User: The target is Replication factor A protein 3: MAEASSNPRVSAQYLDAYVGRNVILVGKVTQLRGDTAIIDSDGPVTAVLDRDAHLNNGSGAQVIGKVNPDLSIKVLTSRDLGPDVDFKLASAVVEATQNFKPLFVYEGN

The starting binder is a nanobody: QLQLVESGGGLVQAGGSMRLSCAASRNIEDDSVGWHRQAPGKQRELVAKIVWEYIYSADSVKGRFTISRDNTKNTVYLQMNSLKVEDTAVYYCAAFIFKGDPFYWGQGTQVTVSS

Predicted starting complex, target first:
Amino acid sequence: MAEASSNPRVSAQYLDAYVGRNVILVGKVTQLRGDTAIIDSDGPVTAVLDRDAHLNNGSGAQVIGKVNPDLSIKVLTSRDLGPDVDFKLASAVVEATQNFKPLFVYEGN
Amino acid sequence: QLQLVESGGGLVQAGGSMRLSCAASRNIEDDSVGWHRQAPGKQRELVAKIVWEYIYSADSVKGRFTISRDNTKNTVYLQMNSLKVEDTAVYYCAAFIFKGDPFYWGQGTQVTVSS
């Protein structure tokens, strides 16, 4: 019951369905300028960071935040995942989550 | 204060082309600027945006619409080619100012594609 309220995992192509909602996105940081990052998660995603965020260009990142109407993410929480992220696995988890949402409630292994 | 003024809309035949312009009242070089559209009976949707050198285009317009920016004129363009009746909508320029909460919206320009 508790995990049914988890934030959905998304990639770039799914963001338009989640405008106004909090999401989890994993991808590779391809550019950082000031408080803004481009994160590649099967496509470029704009992330608007808090100034205290510690992401690194070229590394993996996990962000949790709210999707804006321009499909950027206003980040609430971010984590640097380092250089050795399996982005194919991250992408596969997103696809499974998005294609089988009713099956990902505790018993939908 | 950011003001955004759209121009270039109008009536065009299917298969035709049109270029929309969005003039900003100040420098927008480091901001997210894009075009959204709202067709009758539908929700407003992002069509294309530009952030620095990165460009997003919705799947429905990929290969047909091109967004570009001229930072010396504080202007963003949407070149629309191979127009379809389904592209008929009010097109809005929008900017998201980083570290800001508000989106700034233009008043919109009508694009009508006739068969």
């Amino acid at each position: 019951m508790a995990e049914a309220s988890s934030n959905p995992r998304v990639s770039a192509q799914y963001l338009d369905a989640y405008v106004g909602r909090n999401v989890i996105l994993v991808g590779k940081v391809t550019q950082l300028r000031g408080d803004t990052a481009i994160i590649d998660s099967d496509g470029p995603v704009t992330a608007v960071l808090d100034r205290d965020a510690h992401l690194n260009n070229g590394s993996g990142a996990q962000v949790i935040g709210k999707v804006n109407p321009d499909l950027s993410i206003k980040v609430l929480t971010s984590r640097d995942l380092g250089p050795d992220v399996d982005f194919k696995l991250a992408s596969a988890v997103v696809e499974a989550t998005q294609n089988f949402k009713p099956l990902f409630v505790y018993e939908g292994n | 204060q950011l003001q955004l003024v759209e121009s270039g809309g109008g009536l065009v035949q299917a298969g035709g082309s049109m270029r929309l312009s969005c003039a900003a009242s100040r420098n927008i070089e480091d901001d997210s600027v894009g075009w959204h559209r709202q067709a009758p009976g539908k929700q407003r949707e992002l069509v294309a945006k530009i952030v620095w050198e990165y460009i997003y285009s919705a799947d429905s317009v990929k290969g047909r619409f091109t967004i570009s920016r001229d930072n010396t004129k504080n202007t963003v363009y949407l070149q629309m080619n191979s127009l379809k009746v389904e592209d008929t909508a009010v097109y809005y320029c929008a900017a998201f100012i980083f570290k800001g909460d508000p989106f700034y919206w233009g008043q919109g320009t009508q694009v009508t594609v006739s068969s």

How does it sit on the target?

Expert: All structures and binding effects described here are predicted by computation rather than measured in a laboratory. Numbering is sequential along each chain, with no antibody scheme.

The nanobody covers several target strands and a loop containing P69 and D70. In its CDR2, W52 lies against target Q31, R33, T36 and I38, E53 forms a salt bridge with target R33, and Y54 rests on target Q31, I38 and P44. In CDR3, F98 covers target T36, T46 and V48, while D101 pairs with target K74. Binder S32, L46, K49 and F103 gather around target D70.

User: What happens in a trial combining the binder substitutions I28V and F96L?

Expert: The design ranks better and becomes the running best. Position 28, in CDR1, has no lasting target contact in either form. In CDR3, F96 rests on target V48, whereas the smaller leucine only grazes V48, N68, D70 and S72. This trial alone cannot assign the gain to either substitution.

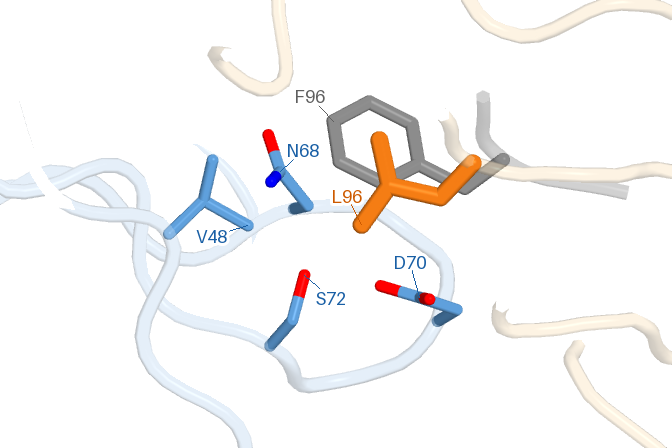
F96L beside target V48, N68, D70 and S72, with the old side chain gray, the new one orange and target residues blue. Only one of the repeated predictions is pictured each time, with dashes for its possible hydrogen bonds; the description keeps to bonds found in a majority of the models.

User: What about D30F with Y54L?

Expert: The predicted effect is strongly negative, so neither is kept. Binder D30, in CDR1, has no stable target contact beforehand, while Y54 lies on target I38 and P44. The variant cannot be placed reliably on the target. Losing the tyrosine ring may matter, but so may the new phenylalanine.

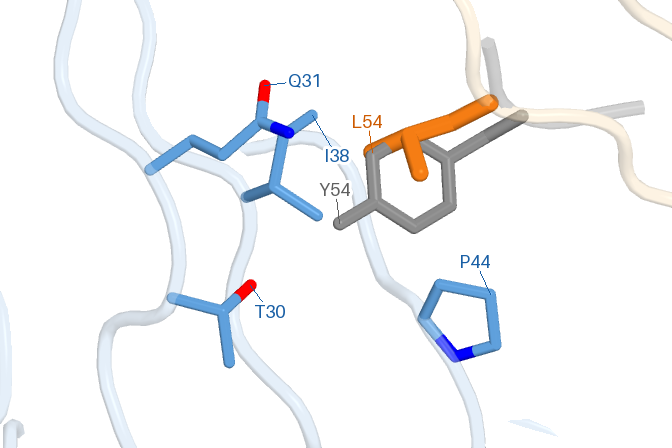
Y54L with target T30, Q31, I38 and P44.

User: How does L96Y fare?

Expert: It ranks about the same, and L96 stays. Tyrosine trades leucine's light contacts for packing against target V48, while framework residue H36 loses contact with target D70. An aromatic ring seems acceptable here without offering an advantage.

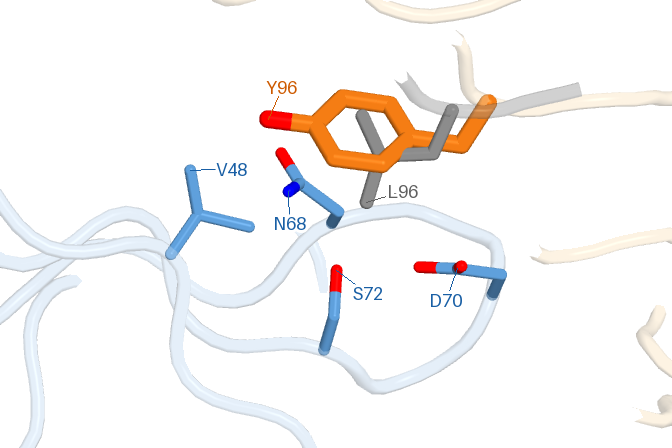
L96Y near target V48, N68, D70 and S72.

User: And V33M?

Expert: The predicted effect is neutral, so the binder keeps V33. Neither valine nor the longer methionine at this CDR1 position makes a persistent contact with the target.

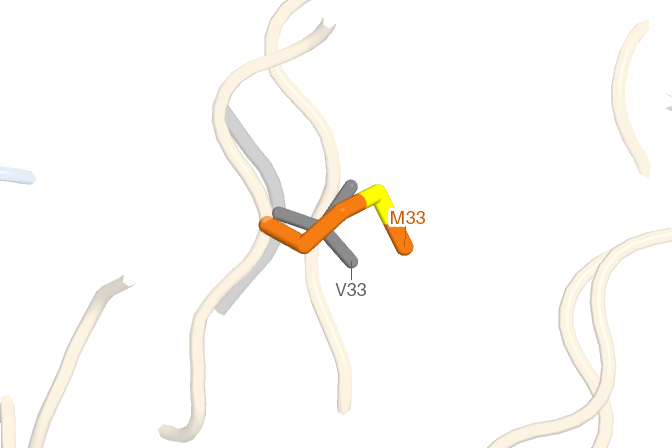
V33M, with no target residue close enough to draw.

User: What does P102E do?

Expert: It makes the design far more likely to bind, by the model, and joins the running best. Neither proline nor glutamate at this CDR3 position holds a target contact, so contacts do not explain the gain. Proline restricts the backbone, and replacing it might let the neighbouring binder residues D101 and F103 settle more comfortably. The added charge could also contribute.

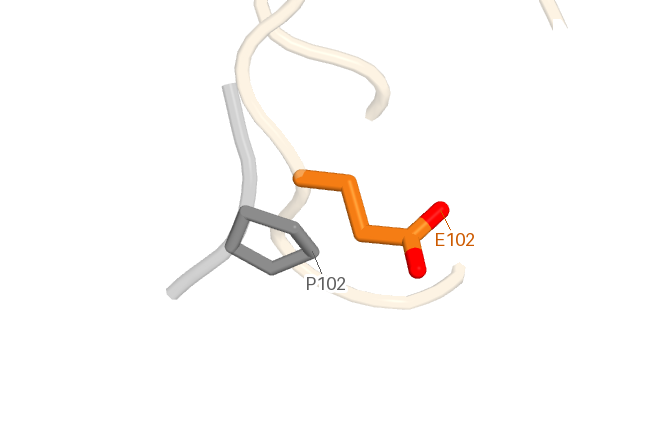
P102E, with no target residue near enough to show.

User: How does F98Y compare with that design?

Expert: It ranks worse and is dropped. F98 sits against target T36, T46 and V48, but tyrosine only brushes T36 and V48. Elsewhere, binder K49 and Y54 gain polar contacts, while H36 and Y54 lose packing with target D70 and P44, respectively. The methyl groups of threonine and valine offer a nonpolar surface, which may suit a plain ring better than one bearing a hydroxyl.

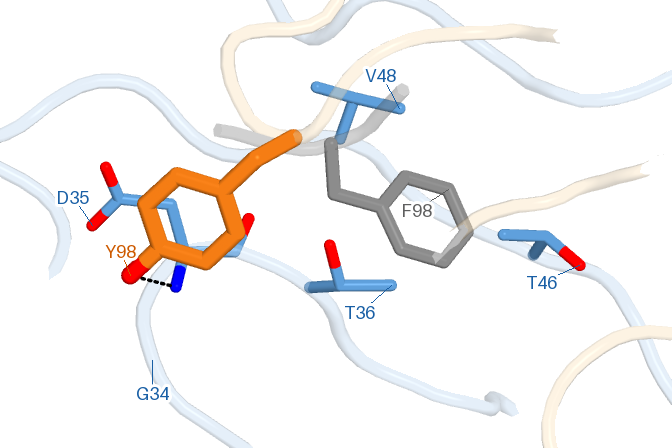
F98Y with target D35, T36, T46 and V48.

User: What is the outcome for W52L?

Expert: By the model, the design is far less likely to bind, so W52 remains. Tryptophan spans target Q31, R33, T36 and I38, and with leucine no dependable binding arrangement emerges. A broad, flat ring probably covers this strand surface in a way that a small branched side chain cannot.

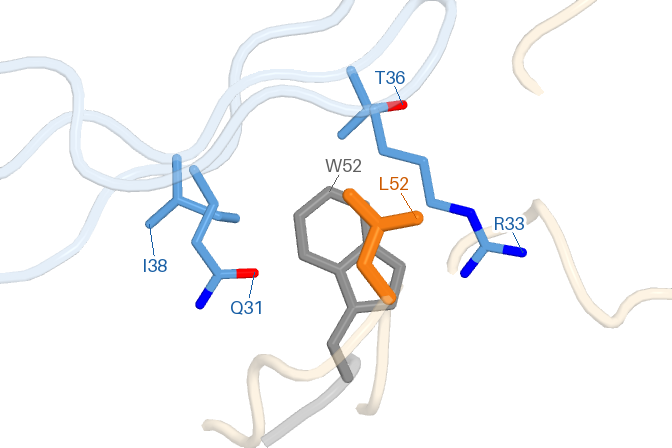
W52L against target Q31, R33, T36 and I38.

User: And D101N?

Expert: The ranking is essentially unchanged, and D101 is retained. Aspartate forms a salt bridge with target K74, whereas neutral asparagine leans on target V48. Either the charge pair contributes little, as is common when water competes for it, or the new contact compensates.

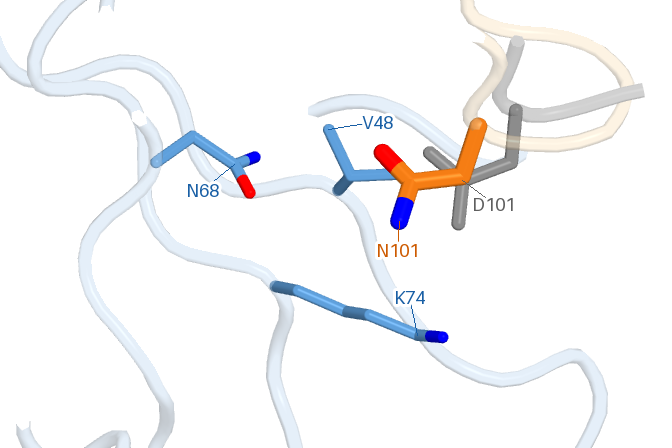
D101N near target V48, N68 and K74.

User: What happens with F103D?

Expert: The predicted effect is negative and large, and F103 stays. Its CDR3 ring lies along target N68, P69 and D70, while aspartate keeps no regular contact, although binder Y54 picks up target Q31. The likely cost is the lost cover over the loop, perhaps worsened by bringing a negative charge toward target D70.

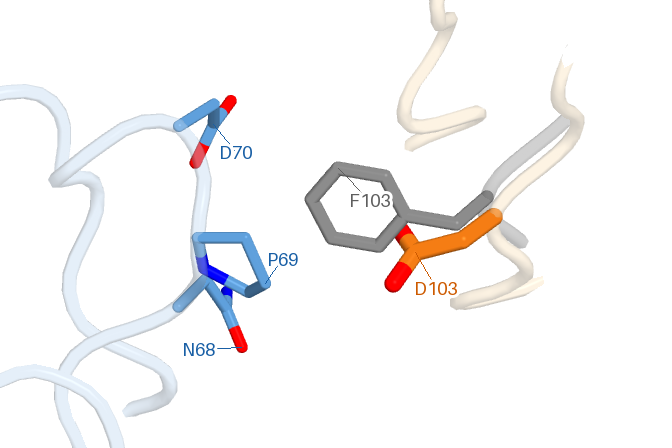
F103D beside target N68, P69 and D70.

User: How about L96I?

Expert: It ranks far worse, leaving L96 in place. Leucine's glancing contacts with target V48, N68, D70 and S72 give way to packing against D70. Binder K49 and D101 also gain contacts, so lost packing is no obvious explanation. Isoleucine branches right next to the backbone, unlike leucine, phenylalanine and tyrosine, and that shape may fit poorly at the base of CDR3.

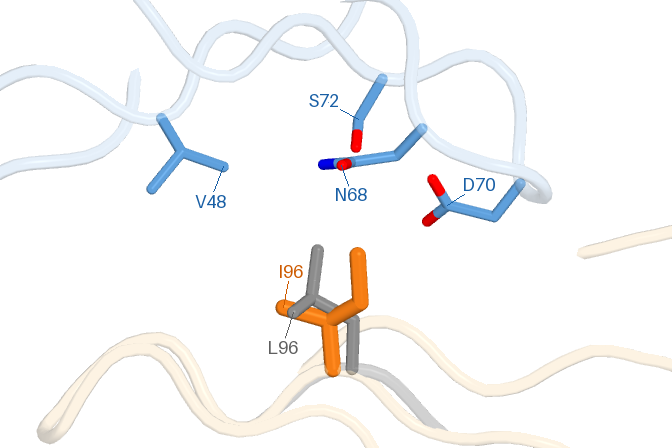
L96I with target V48, N68, D70 and S72.

User: What does Y56F change?

Expert: The design is about as likely to bind, by the model, and Y56 is kept. Without its hydroxyl, this CDR2 ring moves from target L71 to P44. Binder Y54 gives up P44 and engages target Q31, and binder K49 gains a salt bridge to target D70. The contacts seem to redistribute at little net cost.

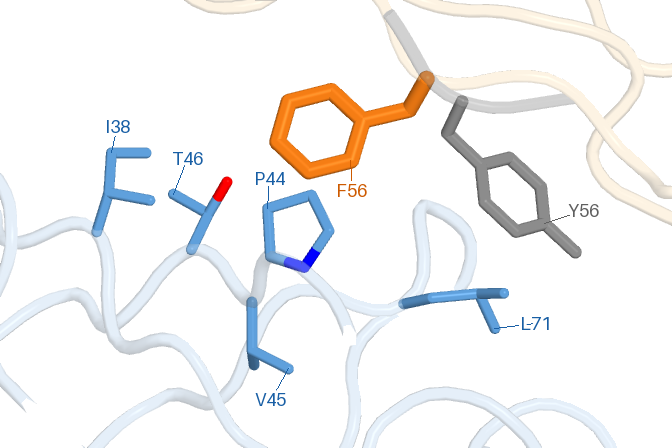
Y56F among target I38, P44, T46 and L71.

User: What about S32D together with F98V?

Expert: The pair ranks far worse and is not carried forward. In CDR1, S32 hydrogen-bonds to target D70, and aspartate instead puts one negative charge beside another. Valine at binder position 98 only skims target D35, T36 and V48, replacing the ring's firmer packing. Binder K49 gains polar contacts with target T46 and D70. Repulsion and lost packing are both plausible causes, and this trial cannot separate them.

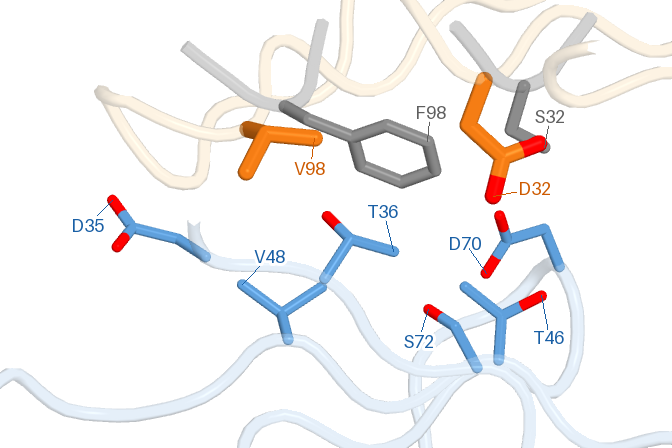
S32D and F98V with target D35, T36, T46, V48, D70 and S72.

User: And D30S?

Expert: There is no appreciable predicted effect, so the binder keeps D30. Aspartate only grazes target R33, serine has no lasting contact, and binder D101 gains packing against target K74. The charge at this edge of the interface appears dispensable.

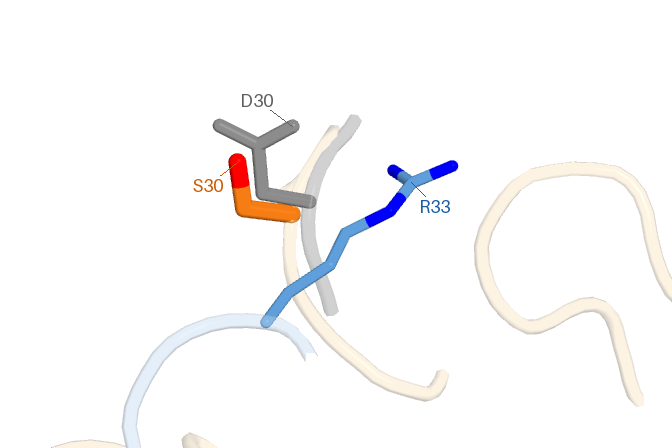
D30S near target R33.

User: How does F103L fare?

Expert: It ranks worse and is set aside. Leucine holds on to target P69 but loses the ring's contacts with N68 and D70. Binder H36 also loses D70, although L96 gains it and D101 settles against target K74. Being hydrophobic is apparently not enough here without the ring's breadth.

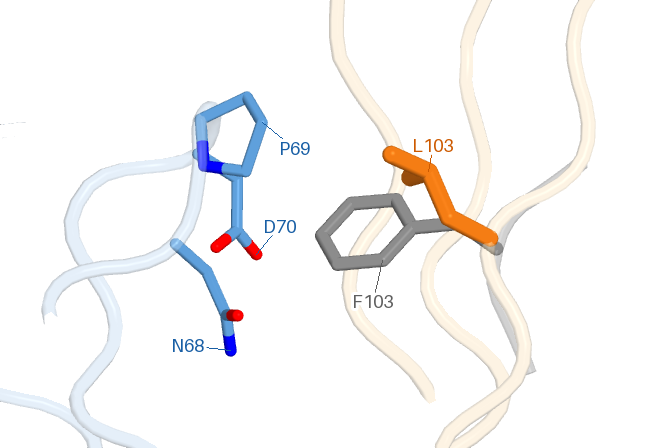
F103L beside target N68, P69 and D70.

User: And F103Y?

Expert: The predicted effect is negative, so F103 remains. Tyrosine preserves the packing on target N68, P69 and D70 and adds hydrogen bonds to the backbone and side chain of D70, while binder H36 loses its D70 contact. These contacts do not readily explain the decline. Possibly the new bonds fail to repay the cost of stripping water from the polar groups.

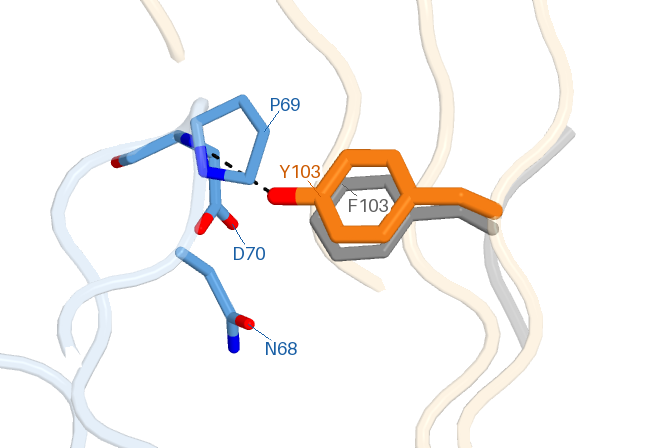
F103Y with target N68, P69 and D70.

User: What does K49Y do?

Expert: The design becomes far less likely to bind, by the model, and the running best stands. K49, in CDR2, lies against target D70 and hydrogen-bonds to its backbone. With tyrosine, the complex has no reliable predicted arrangement. A rigid, bulky ring may not fit where the flexible lysine does.

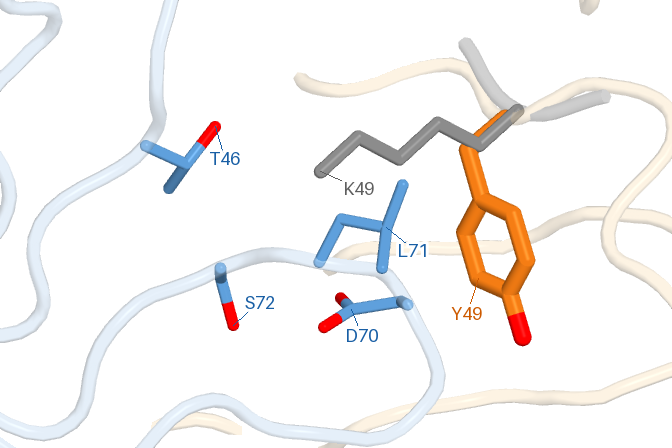
K49Y near target T46, D70, L71 and S72.

User: What does K49N do?

Expert: Its predicted effect is positive, and N49 enters the running best. Asparagine gives up the backbone hydrogen bond and only brushes target D70. Binder Y54 gains a hydrogen bond to target Q31 and D101 gains packing against target K74, while H36 loses its D70 contact. Taken with the tyrosine result, this suggests that a compact polar residue leaves the surrounding interface room to settle.

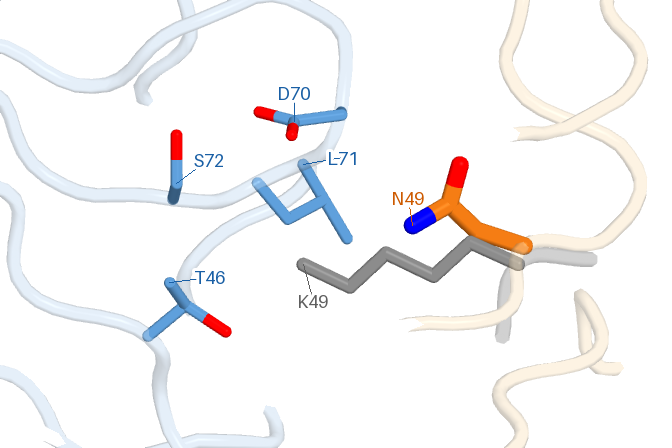
K49N near target T46, D70, L71 and S72.

User: What about V28I?

Expert: It ranks about level, so V28 stays. Neither side chain has a stable target contact. Since restoring isoleucine changes so little, the earlier gain from I28V with F96L probably comes from F96L, though the surrounding sequence now differs.

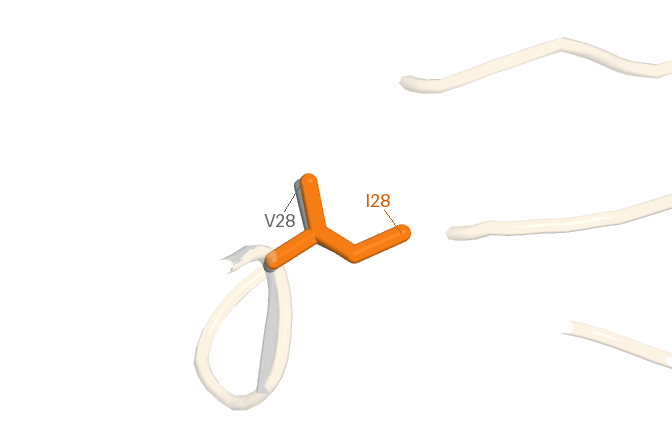
V28I, with no target residue close enough to draw.

User: How do Y54R and F98Y fare together?

Expert: They rank far worse, and neither is adopted. Arginine keeps the packing on target I38 and P44, exchanging the hydrogen bond to Q31 for bonds to T46 and the P44 backbone. Binder Y98 leaves target T36, retains T46 and V48, reaches S72 and hydrogen-bonds to D70. Meanwhile, binder H36 loses target P69, and binder F103 loses target N68 and D70. The new bonds may come at the expense of the hold on the loop. F98Y is unfavorable alone, but the share due to Y54R is unknown.

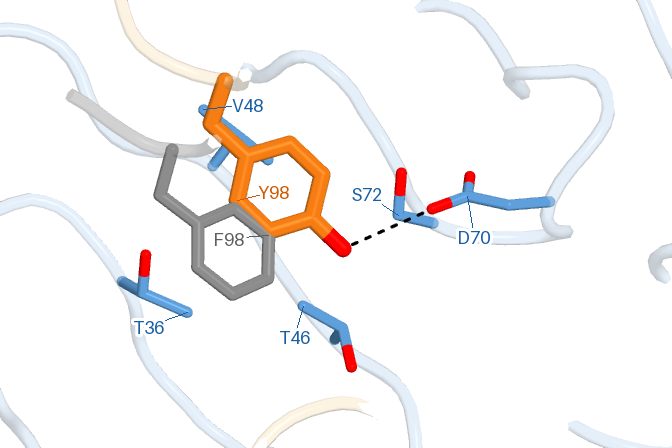
F98Y with target T36, T46, V48, D70 and S72.

User: Which design is best overall?

Expert: The one carrying I28V, K49N, F96L and P102E ranks far better than the start, and its interface is predicted with confidence. Its sequence is: QLQLVESGGGLVQAGGSMRLSCAASRNVEDDSVGWHRQAPGKQRELVANIVWEYIYSADSVKGRFTISRDNTKNTVYLQMNSLKVEDTAVYYCAALIFKGDEFYWGQGTQVTVSS

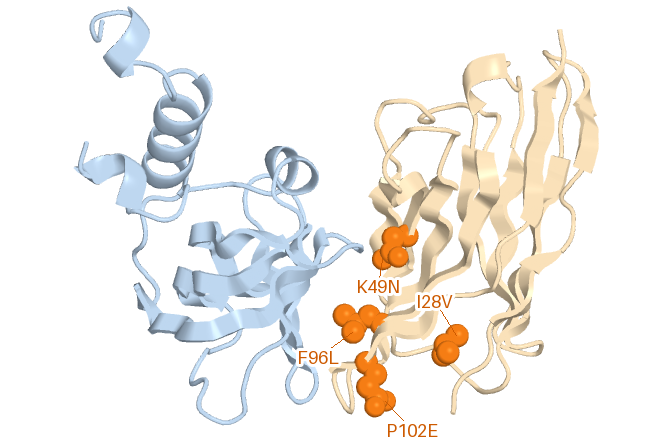
The whole final complex, with the target pale blue, the binder pale orange and side chains that differ from the start as orange spheres.

User: What does this target want from a binder?

Expert: The predictions favor broad aromatic side chains over the target's strands and loop: W52 across target Q31, R33, T36 and I38, F98 on target T36, T46 and V48, and F103 along target N68, P69 and D70. Phenylalanine is preferred to tyrosine at both 98 and 103, even where tyrosine adds hydrogen bonds.

Around these, the best design keeps S32 bonded to target D70, E53 paired with target R33, and Y54 on target I38 and P44, although no trial isolates their contributions. The model favors a compact asparagine at binder position 49, leucine at 96 with tyrosine about equal, and glutamate over proline at 102, despite its lack of direct contact. Binder positions 28, 30, 33, 56 and 101 tolerate the single substitutions tried.

The predictions argue against shrinking the rings at binder positions 52 and 103, putting a bulky ring at 49, or using isoleucine at 96. With less certainty, they also discourage placing a negative charge directly beside target D70.